Designing a minibinder against ribosomal RNA large subunit methyltransferase H

The target is ribosomal RNA large subunit methyltransferase H from a Candidatus Saccharibacteria bacterium.

Target sequence: MKITILAVGKKHDPKLKEAIYDYSKRLNHYVKLEWKLLDVKLPTSMGNERIRTLESDAIRKELRRNNTSILLDERGDHLTSPELANTIQGHMNSGVQNIVFIIGGAFGVDNNLLDQVSFKLSLSKLIFPHQLVRLILLEQLYRAHTILAGEKYHHI

Starting minibinder: SEIREAIEDLVETLERMISRAGADSSKLVRSAKAALEQVLQQNKSELTPEHRAYFRRRAERLERRQ

The two are predicted to dock like this:
Amino acid sequence: MKITILAVGKKHDPKLKEAIYDYSKRLNHYVKLEWKLLDVKLPTSMGNERIRTLESDAIRKELRRNNTSILLDERGDHLTSPELANTIQGHMNSGVQNIVFIIGGAFGVDNNLLDQVSFKLSLSKLIFPHQLVRLILLEQLYRAHTILAGEKYHHI
Amino acid sequence: SEIREAIEDLVETLERMISRAGADSSKLVRSAKAALEQVLQQNKSELTPEHRAYFRRRAERLERRQ
Repeated sequence: MKITILAVGKKHDPKLKEAIYDYSKRLNHYVKLEWKLLDVKLPTSMGNERIRTLESDAIRKELRRNNTSILLDERGDHLTSPELANTIQGHMNSGVQNIVFIIGGAFGVDNNLLDQVSFKLSLSKLIFPHQLVRLILLEQLYRAHTILAGEKYHHI
Repeated sequence: SEIREAIEDLVETLERMISRAGADSSKLVRSAKAALEQVLQQNKSELTPEHRAYFRRRAERLERRQ
């Protein structure tokens, strides 16, 4: 099984990049990790709805029919670290080949994409900058895999 | 409260990442503090004055770990 993180925005925030690489490496110890960073060209005077549509179109082009897709969305279900671990294990046990975690842009995704994803996940009751979501998701995925492996990281 | 727990969870996560970064953590501490301030501003309407004071106090604690 592979995990893909599909995110709007071609580059990681330079201030977070070292931590993102570190936690990507840590997660790769447990599962094959792939980043897909989307370069969506946006005119400077474009409305929010049009931005959302263009970004959602770019995301849709990267999705495959046999993937399980999980959208990061504040309206999604909030899971504890053990619950996230159980969700990942459930997908592995059912033979899922690729879990795609989707991080939209600042304006979210269109309704059609919301209806297409398998699951909506909320990382917090707090609203995060979308670049910070990349790092927090990595840490949560790493923590989930340490739980599945019976390791102490979660307890510290 | 749920908001306080969310603040605690975020700060704990950032502290764990900083401690695991080792000797080269100073950029991450500055980035974590900037991120915490952005989170505070983005959630200002949902935060009481007590939540905001607590959040800033925890952000200062990150500085002391340098």

All structures and outcomes here are computed rather than measured, so real binding may differ.

Round 1. With isoleucine in place of the binder's Met17, predicted binding is improved. Both side chains reach from the binder's first helix to the target's Tyr23, Leu135 and Glu139. Since the partners are the same, the stiffer, branched isoleucine may simply fit them better. The binder also shifts, and its Glu2 gains a salt bridge to the target's Lys125 while its Ser31 loses a hydrogen bond to the target's Lys15 backbone. The Ile17 design becomes the running best.

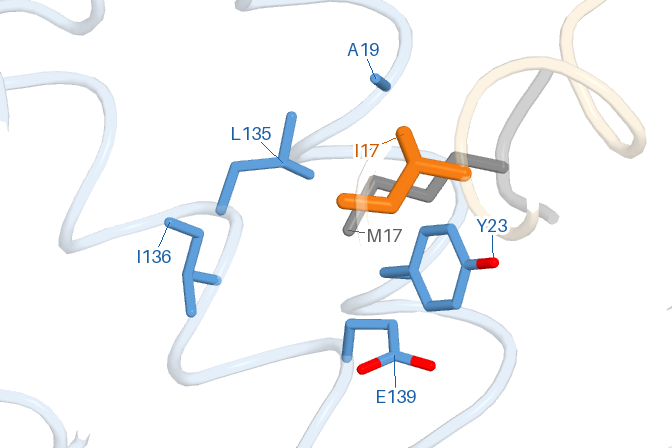
Isoleucine (new, orange) in place of the binder's Met17 (old, gray), with the target's Tyr23, Leu135 and Glu139 among the residues in blue. Throughout, dashed lines are the polar contacts of just the one model drawn; the description keeps to bonds found in a majority of the models.

Round 2. Aspartate in place of Thr13, together with valine in place of Ile17, is predicted to be strongly deleterious. Thr13 rests against the target's Glu139. Aspartate gains a hydrogen bond to the target's Gln140 but brings a negative charge close to that glutamate, which probably repels it. Valine keeps the partners of isoleucine with a smaller side chain. This round cannot separate the two edits, and neither is kept.

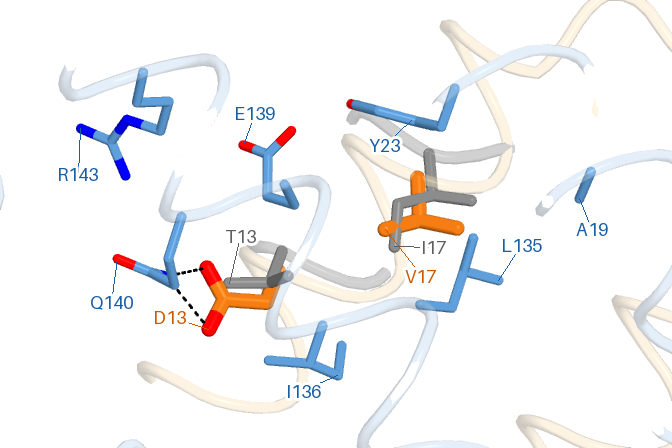
Aspartate in place of Thr13 and valine in place of Ile17, shown with the target's Tyr23, Leu135, Glu139 and Gln140.

Round 3. Leucine in place of Arg20 leaves predicted binding essentially unchanged. Both residues lie against the target's Arg26 and Tyr153, and leucine removes a close approach between positive charges. However, the binder's Arg16 loses its salt bridge to the target's Glu139, which may offset that relief. Arg20 stays.

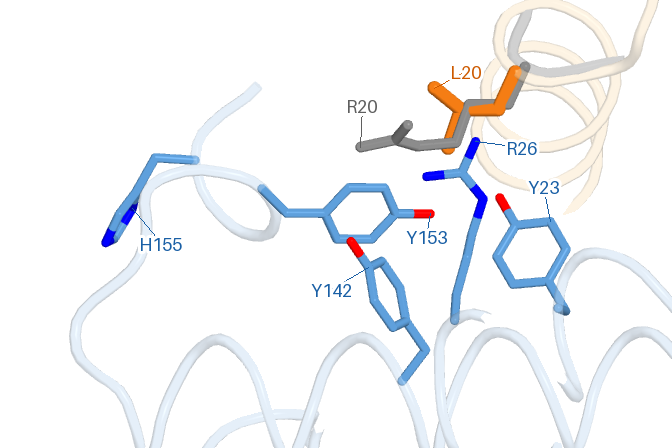
Leucine in place of Arg20, shown with the target's Tyr23, Arg26 and Tyr153.

Round 4. Glutamine in place of Lys27, in the binder's second helix, is predicted to be neutral. Either side chain touches the target's Lys15, so removing the positive charge brings no evident advantage. The running best keeps its lysine.

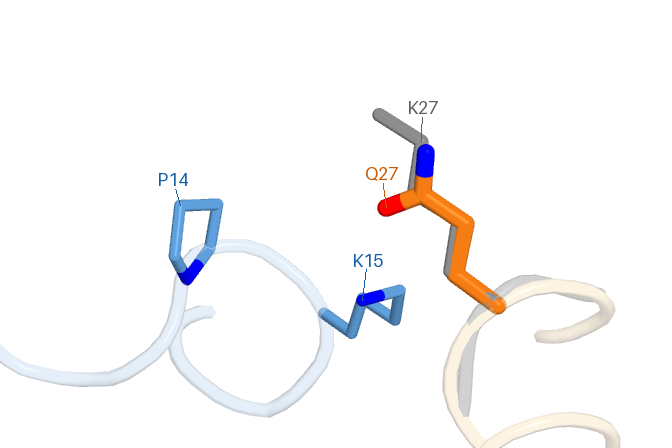
Glutamine in place of Lys27, shown with the target's Pro14 and Lys15.

Round 5. For aspartate in place of Lys27, the predicted effect is negligible. An acid might be expected to pair with the target's Lys15, but it touches that residue without forming a salt bridge. Positive, neutral and negative side chains fare alike, suggesting that charge matters little here. The edit is not kept.

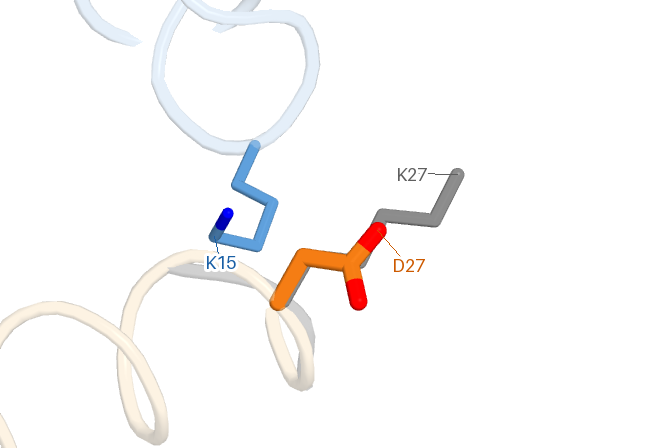
Aspartate in place of Lys27, shown with the target's Lys15.

Round 6. With valine in place of Ile17 as the only edit, the design is predicted to bind more weakly. The target partners remain Tyr23, Leu135 and Glu139, but valine is one carbon smaller and presumably fills the space less well. The loss is milder than in round 2, which suggests that the binder's Asp13 carries a cost of its own. Ile17 stays.

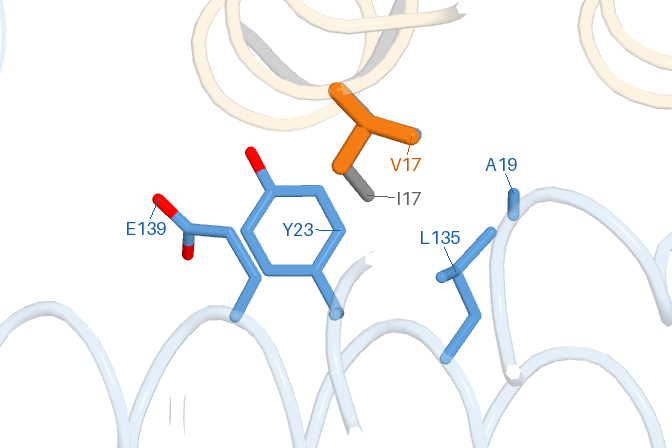
Valine in place of Ile17, shown with the target's Ala19, Tyr23, Leu135 and Glu139.

Round 7. When tryptophan in place of Ile17 is combined with arginine in place of Lys27, predicted binding is greatly reduced. Tryptophan still meets the target's Tyr23 and Leu135 but no longer Glu139, and arginine contacts the target's Glu18 instead of Lys15. The binder moves, and its Arg16 loses the salt bridge to the target's Glu139. An oversized ring at position 17 is a plausible cause, although neither edit is tested alone. Both are discarded.

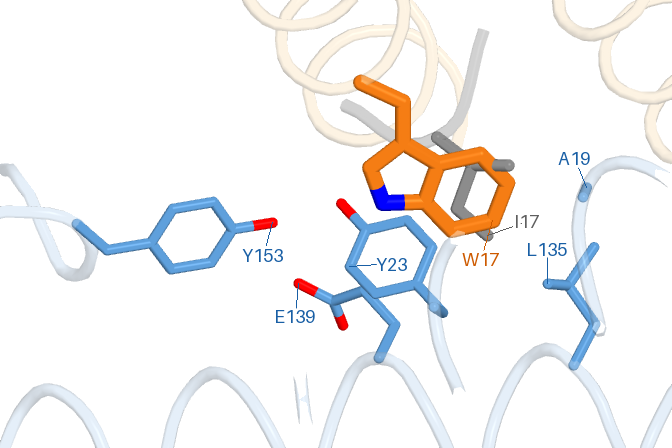
Tryptophan in place of Ile17, shown with the target's Tyr23, Leu135, Glu139 and Tyr153.

Round 8. Asparagine in place of Ser1 has no appreciable predicted effect. Neither residue makes lasting contact with the target from this position at the tip of the binder chain. The running best is retained.

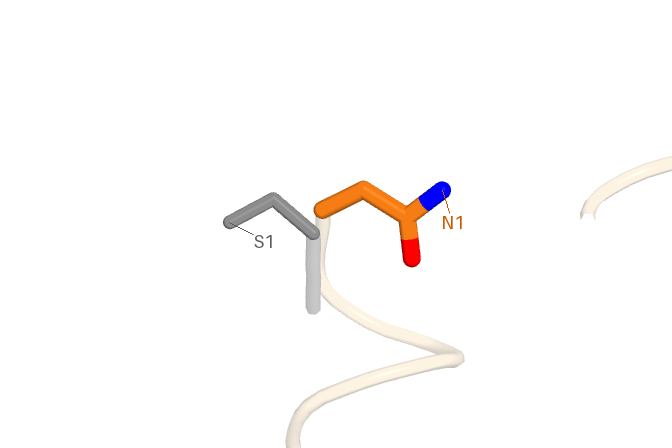
Asparagine in place of Ser1, with no target residue near enough to draw.

Round 9. For tyrosine in place of Glu2 and tryptophan in place of Lys27, the predicted effect is strongly negative. Glu2 forms a salt bridge with the target's Lys125, whereas the uncharged tyrosine only grazes it. Tryptophan keeps the contact with the target's Lys15, but the binder's Arg16 and Arg20 both leave the target's Tyr153. The lost charge pair may matter, yet so may the bulk at position 27. Neither edit is carried forward.

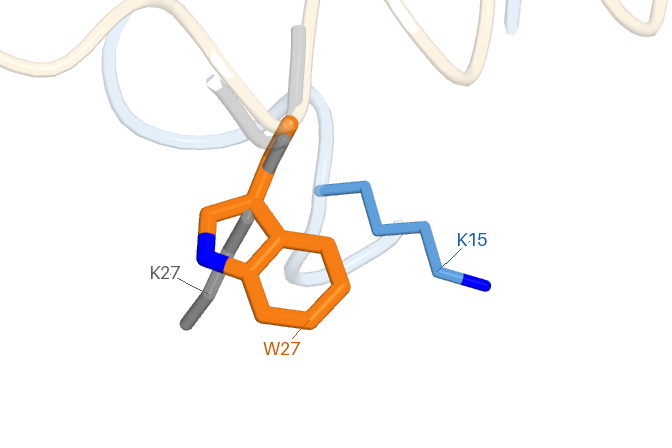
Tryptophan in place of Lys27, shown with the target's Lys15.

Round 10. Isoleucine in place of Leu40 is predicted to be neutral. This position in the second helix has no persistent target partner before or after the edit, and the two side chains are similarly hydrophobic. Leu40 stays.

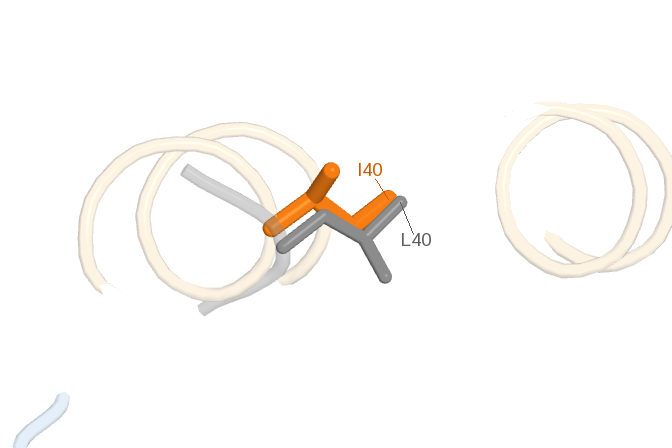
Isoleucine in place of Leu40, with no target residue in range.

Round 11. A design with isoleucine in place of Ala6 is predicted to bind much more weakly. Alanine sits against Leu126 in a target loop, and isoleucine reaches Lys125 as well. Elsewhere, the binder's Arg20 loses contact with the target's Arg26, and its Ala35 with the target's Pro129. The first helix probably lies too close to the loop to accommodate the extra bulk. Ala6 stays.

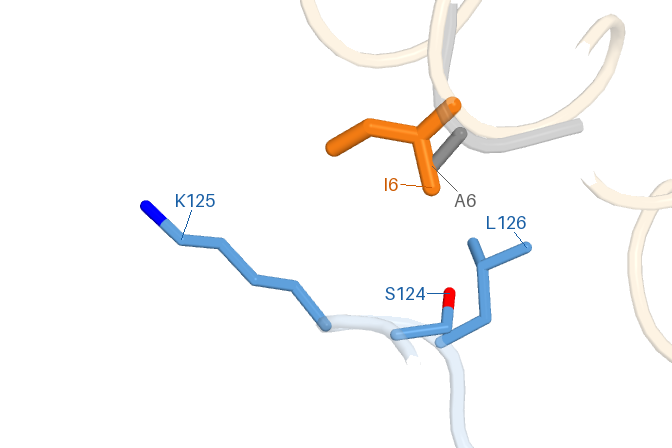
Isoleucine in place of Ala6, shown with the target's Ser124, Lys125 and Leu126.

Round 12. Tryptophan in place of Ser31 is predicted to be deleterious. Serine touches only the target's Lys15, while the ring extends to Leu16 and Leu132 too. In exchange, the binder's Lys27 parts from the target's Lys15, and its Ala35 from the target's Pro129. The ring may prop the second helix out of position, so a wider reach need not mean a better fit. The edit is dropped.

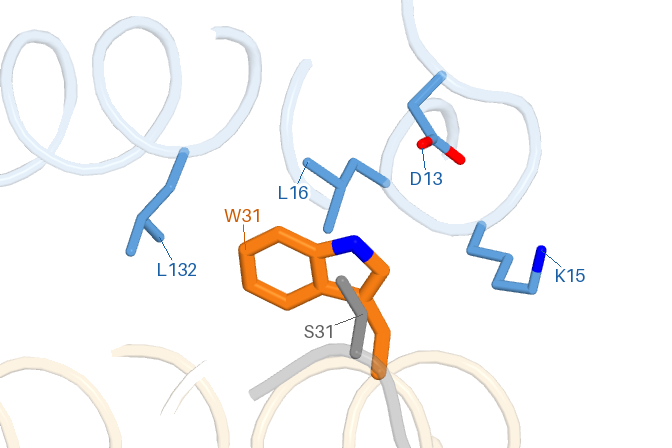
Tryptophan in place of Ser31, shown with the target's Lys15, Leu16 and Leu132.

Round 13. With valine in place of Leu10 and methionine in place of Ala21, the predicted effect is positive. Valine keeps leucine's contact with the target's Phe128 but gives up Leu126. Methionine reaches the target's Glu18, Ala19 and Asp22, where alanine has no regular partner. The binder resettles, and its Ser31 regains the hydrogen bond to the target's Lys15 backbone. The longer reach at 21, the smaller residue at 10, or both could be responsible. Both edits enter the running best.

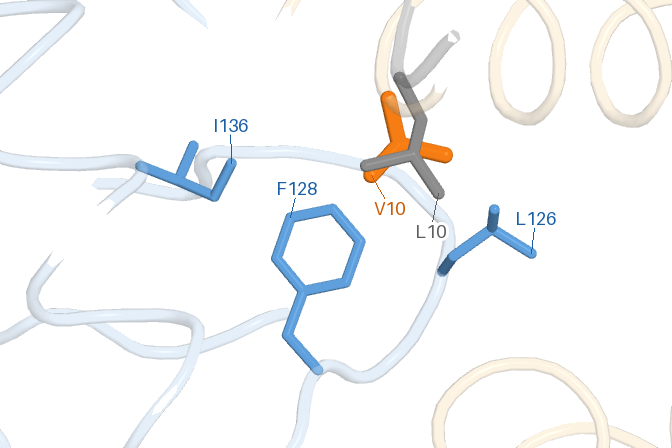
Valine in place of Leu10, shown with the target's Leu126, Phe128 and Ile136.

Round 14. Given valine in place of Ile7, predicted binding is reduced. Isoleucine only brushes the target's Leu126, and the smaller valine actually makes fuller contact with it. However, the binder's Thr13 leaves the target's Ile136, and the hydrogen bond from its Ser31 disappears. Ile7 may help to position the helices, though the contacts do not establish this. It stays.

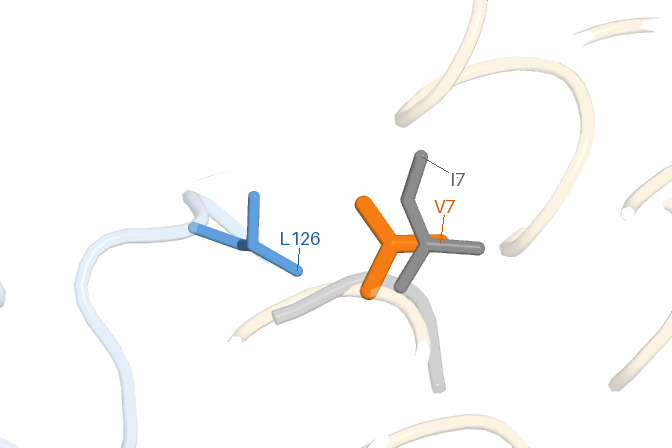
Valine in place of Ile7, shown with the target's Leu126.

Round 15. Phenylalanine in place of Val10, with leucine in place of Arg20, leaves predicted binding about the same. The ring adds the target's Leu126, Leu132 and Ile136 to the existing Phe128 contact. Leucine lies against the target's Tyr23, Arg26 and Tyr153, but the backbone hydrogen bond from position 20 to Arg26 is lost, as is the hydrogen bond from the binder's Ser31. Gains and losses may cancel. Neither edit is kept.

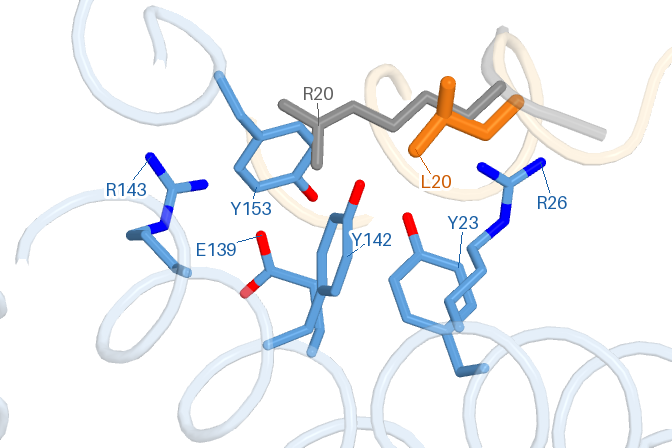
Leucine in place of Arg20, shown with the target's Tyr23, Arg26, Tyr142 and Tyr153.

Round 16. Arginine in place of Ser19 is predicted to be neutral. Neither side chain engages the target consistently, so the added charge has no target partner. Ser19 stays.

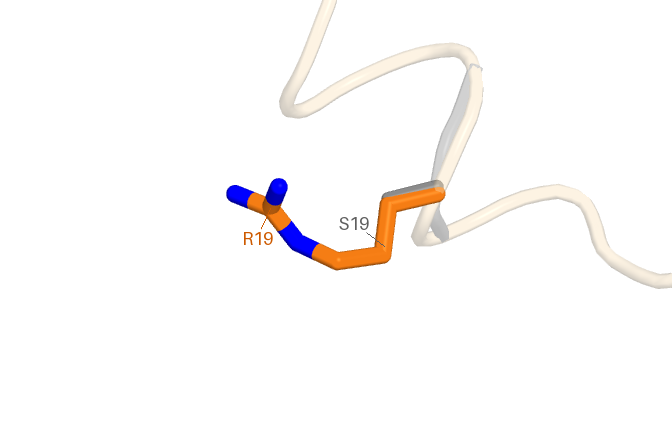
Arginine in place of Ser19, with no target residue close enough to show.

The best design overall comes from round 13 and carries Val10, Ile17 and Met21. It is predicted to bind far more tightly than the start, with a confidently modelled interface.

Final minibinder: SEIREAIEDVVETLERIISRMGADSSKLVRSAKAALEQVLQQNKSELTPEHRAYFRRRAERLERRQ

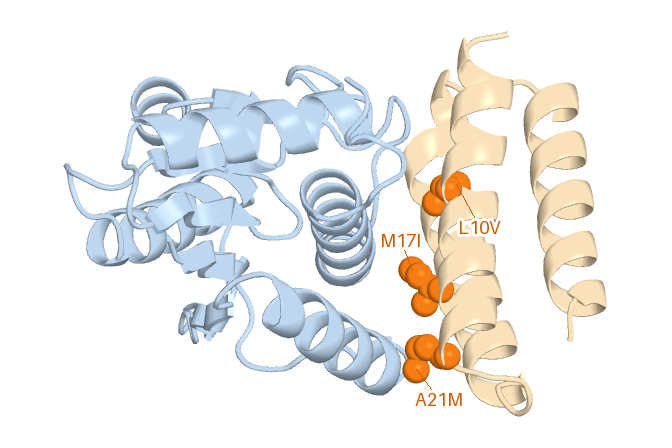
The final complex, with the target in pale blue, the binder in pale orange and the side chains that differ from the start as orange spheres.

Against this target, the predictions favor closely fitting side chains over added bulk. Binder position 17, facing the target's Tyr23, Leu135 and Glu139, does best with isoleucine, ahead of methionine and valine. Val10 on the target's Phe128 and Met21 along its Glu18, Ala19 and Asp22 are favored as a pair. Small residues are preferred at binder positions 6 and 31, and isoleucine over valine at 7.

The modelled interface also uses salt bridges from the binder's Glu2 to the target's Lys125, and from the binder's Arg16 to the target's Glu139. The binder's Gln38, Val39, Gln42 and Asn43 cover the target loop from Leu126 to Pro129, although their preferences are untested. Binder positions 1, 19, 20, 27 and 40 tolerate the single edits tried. The predictions argue against enlarging Ala6 or Ser31 and, less certainly because the edits come in pairs, against an acid at 13, tryptophan at 17 or giving up the charge of Glu2.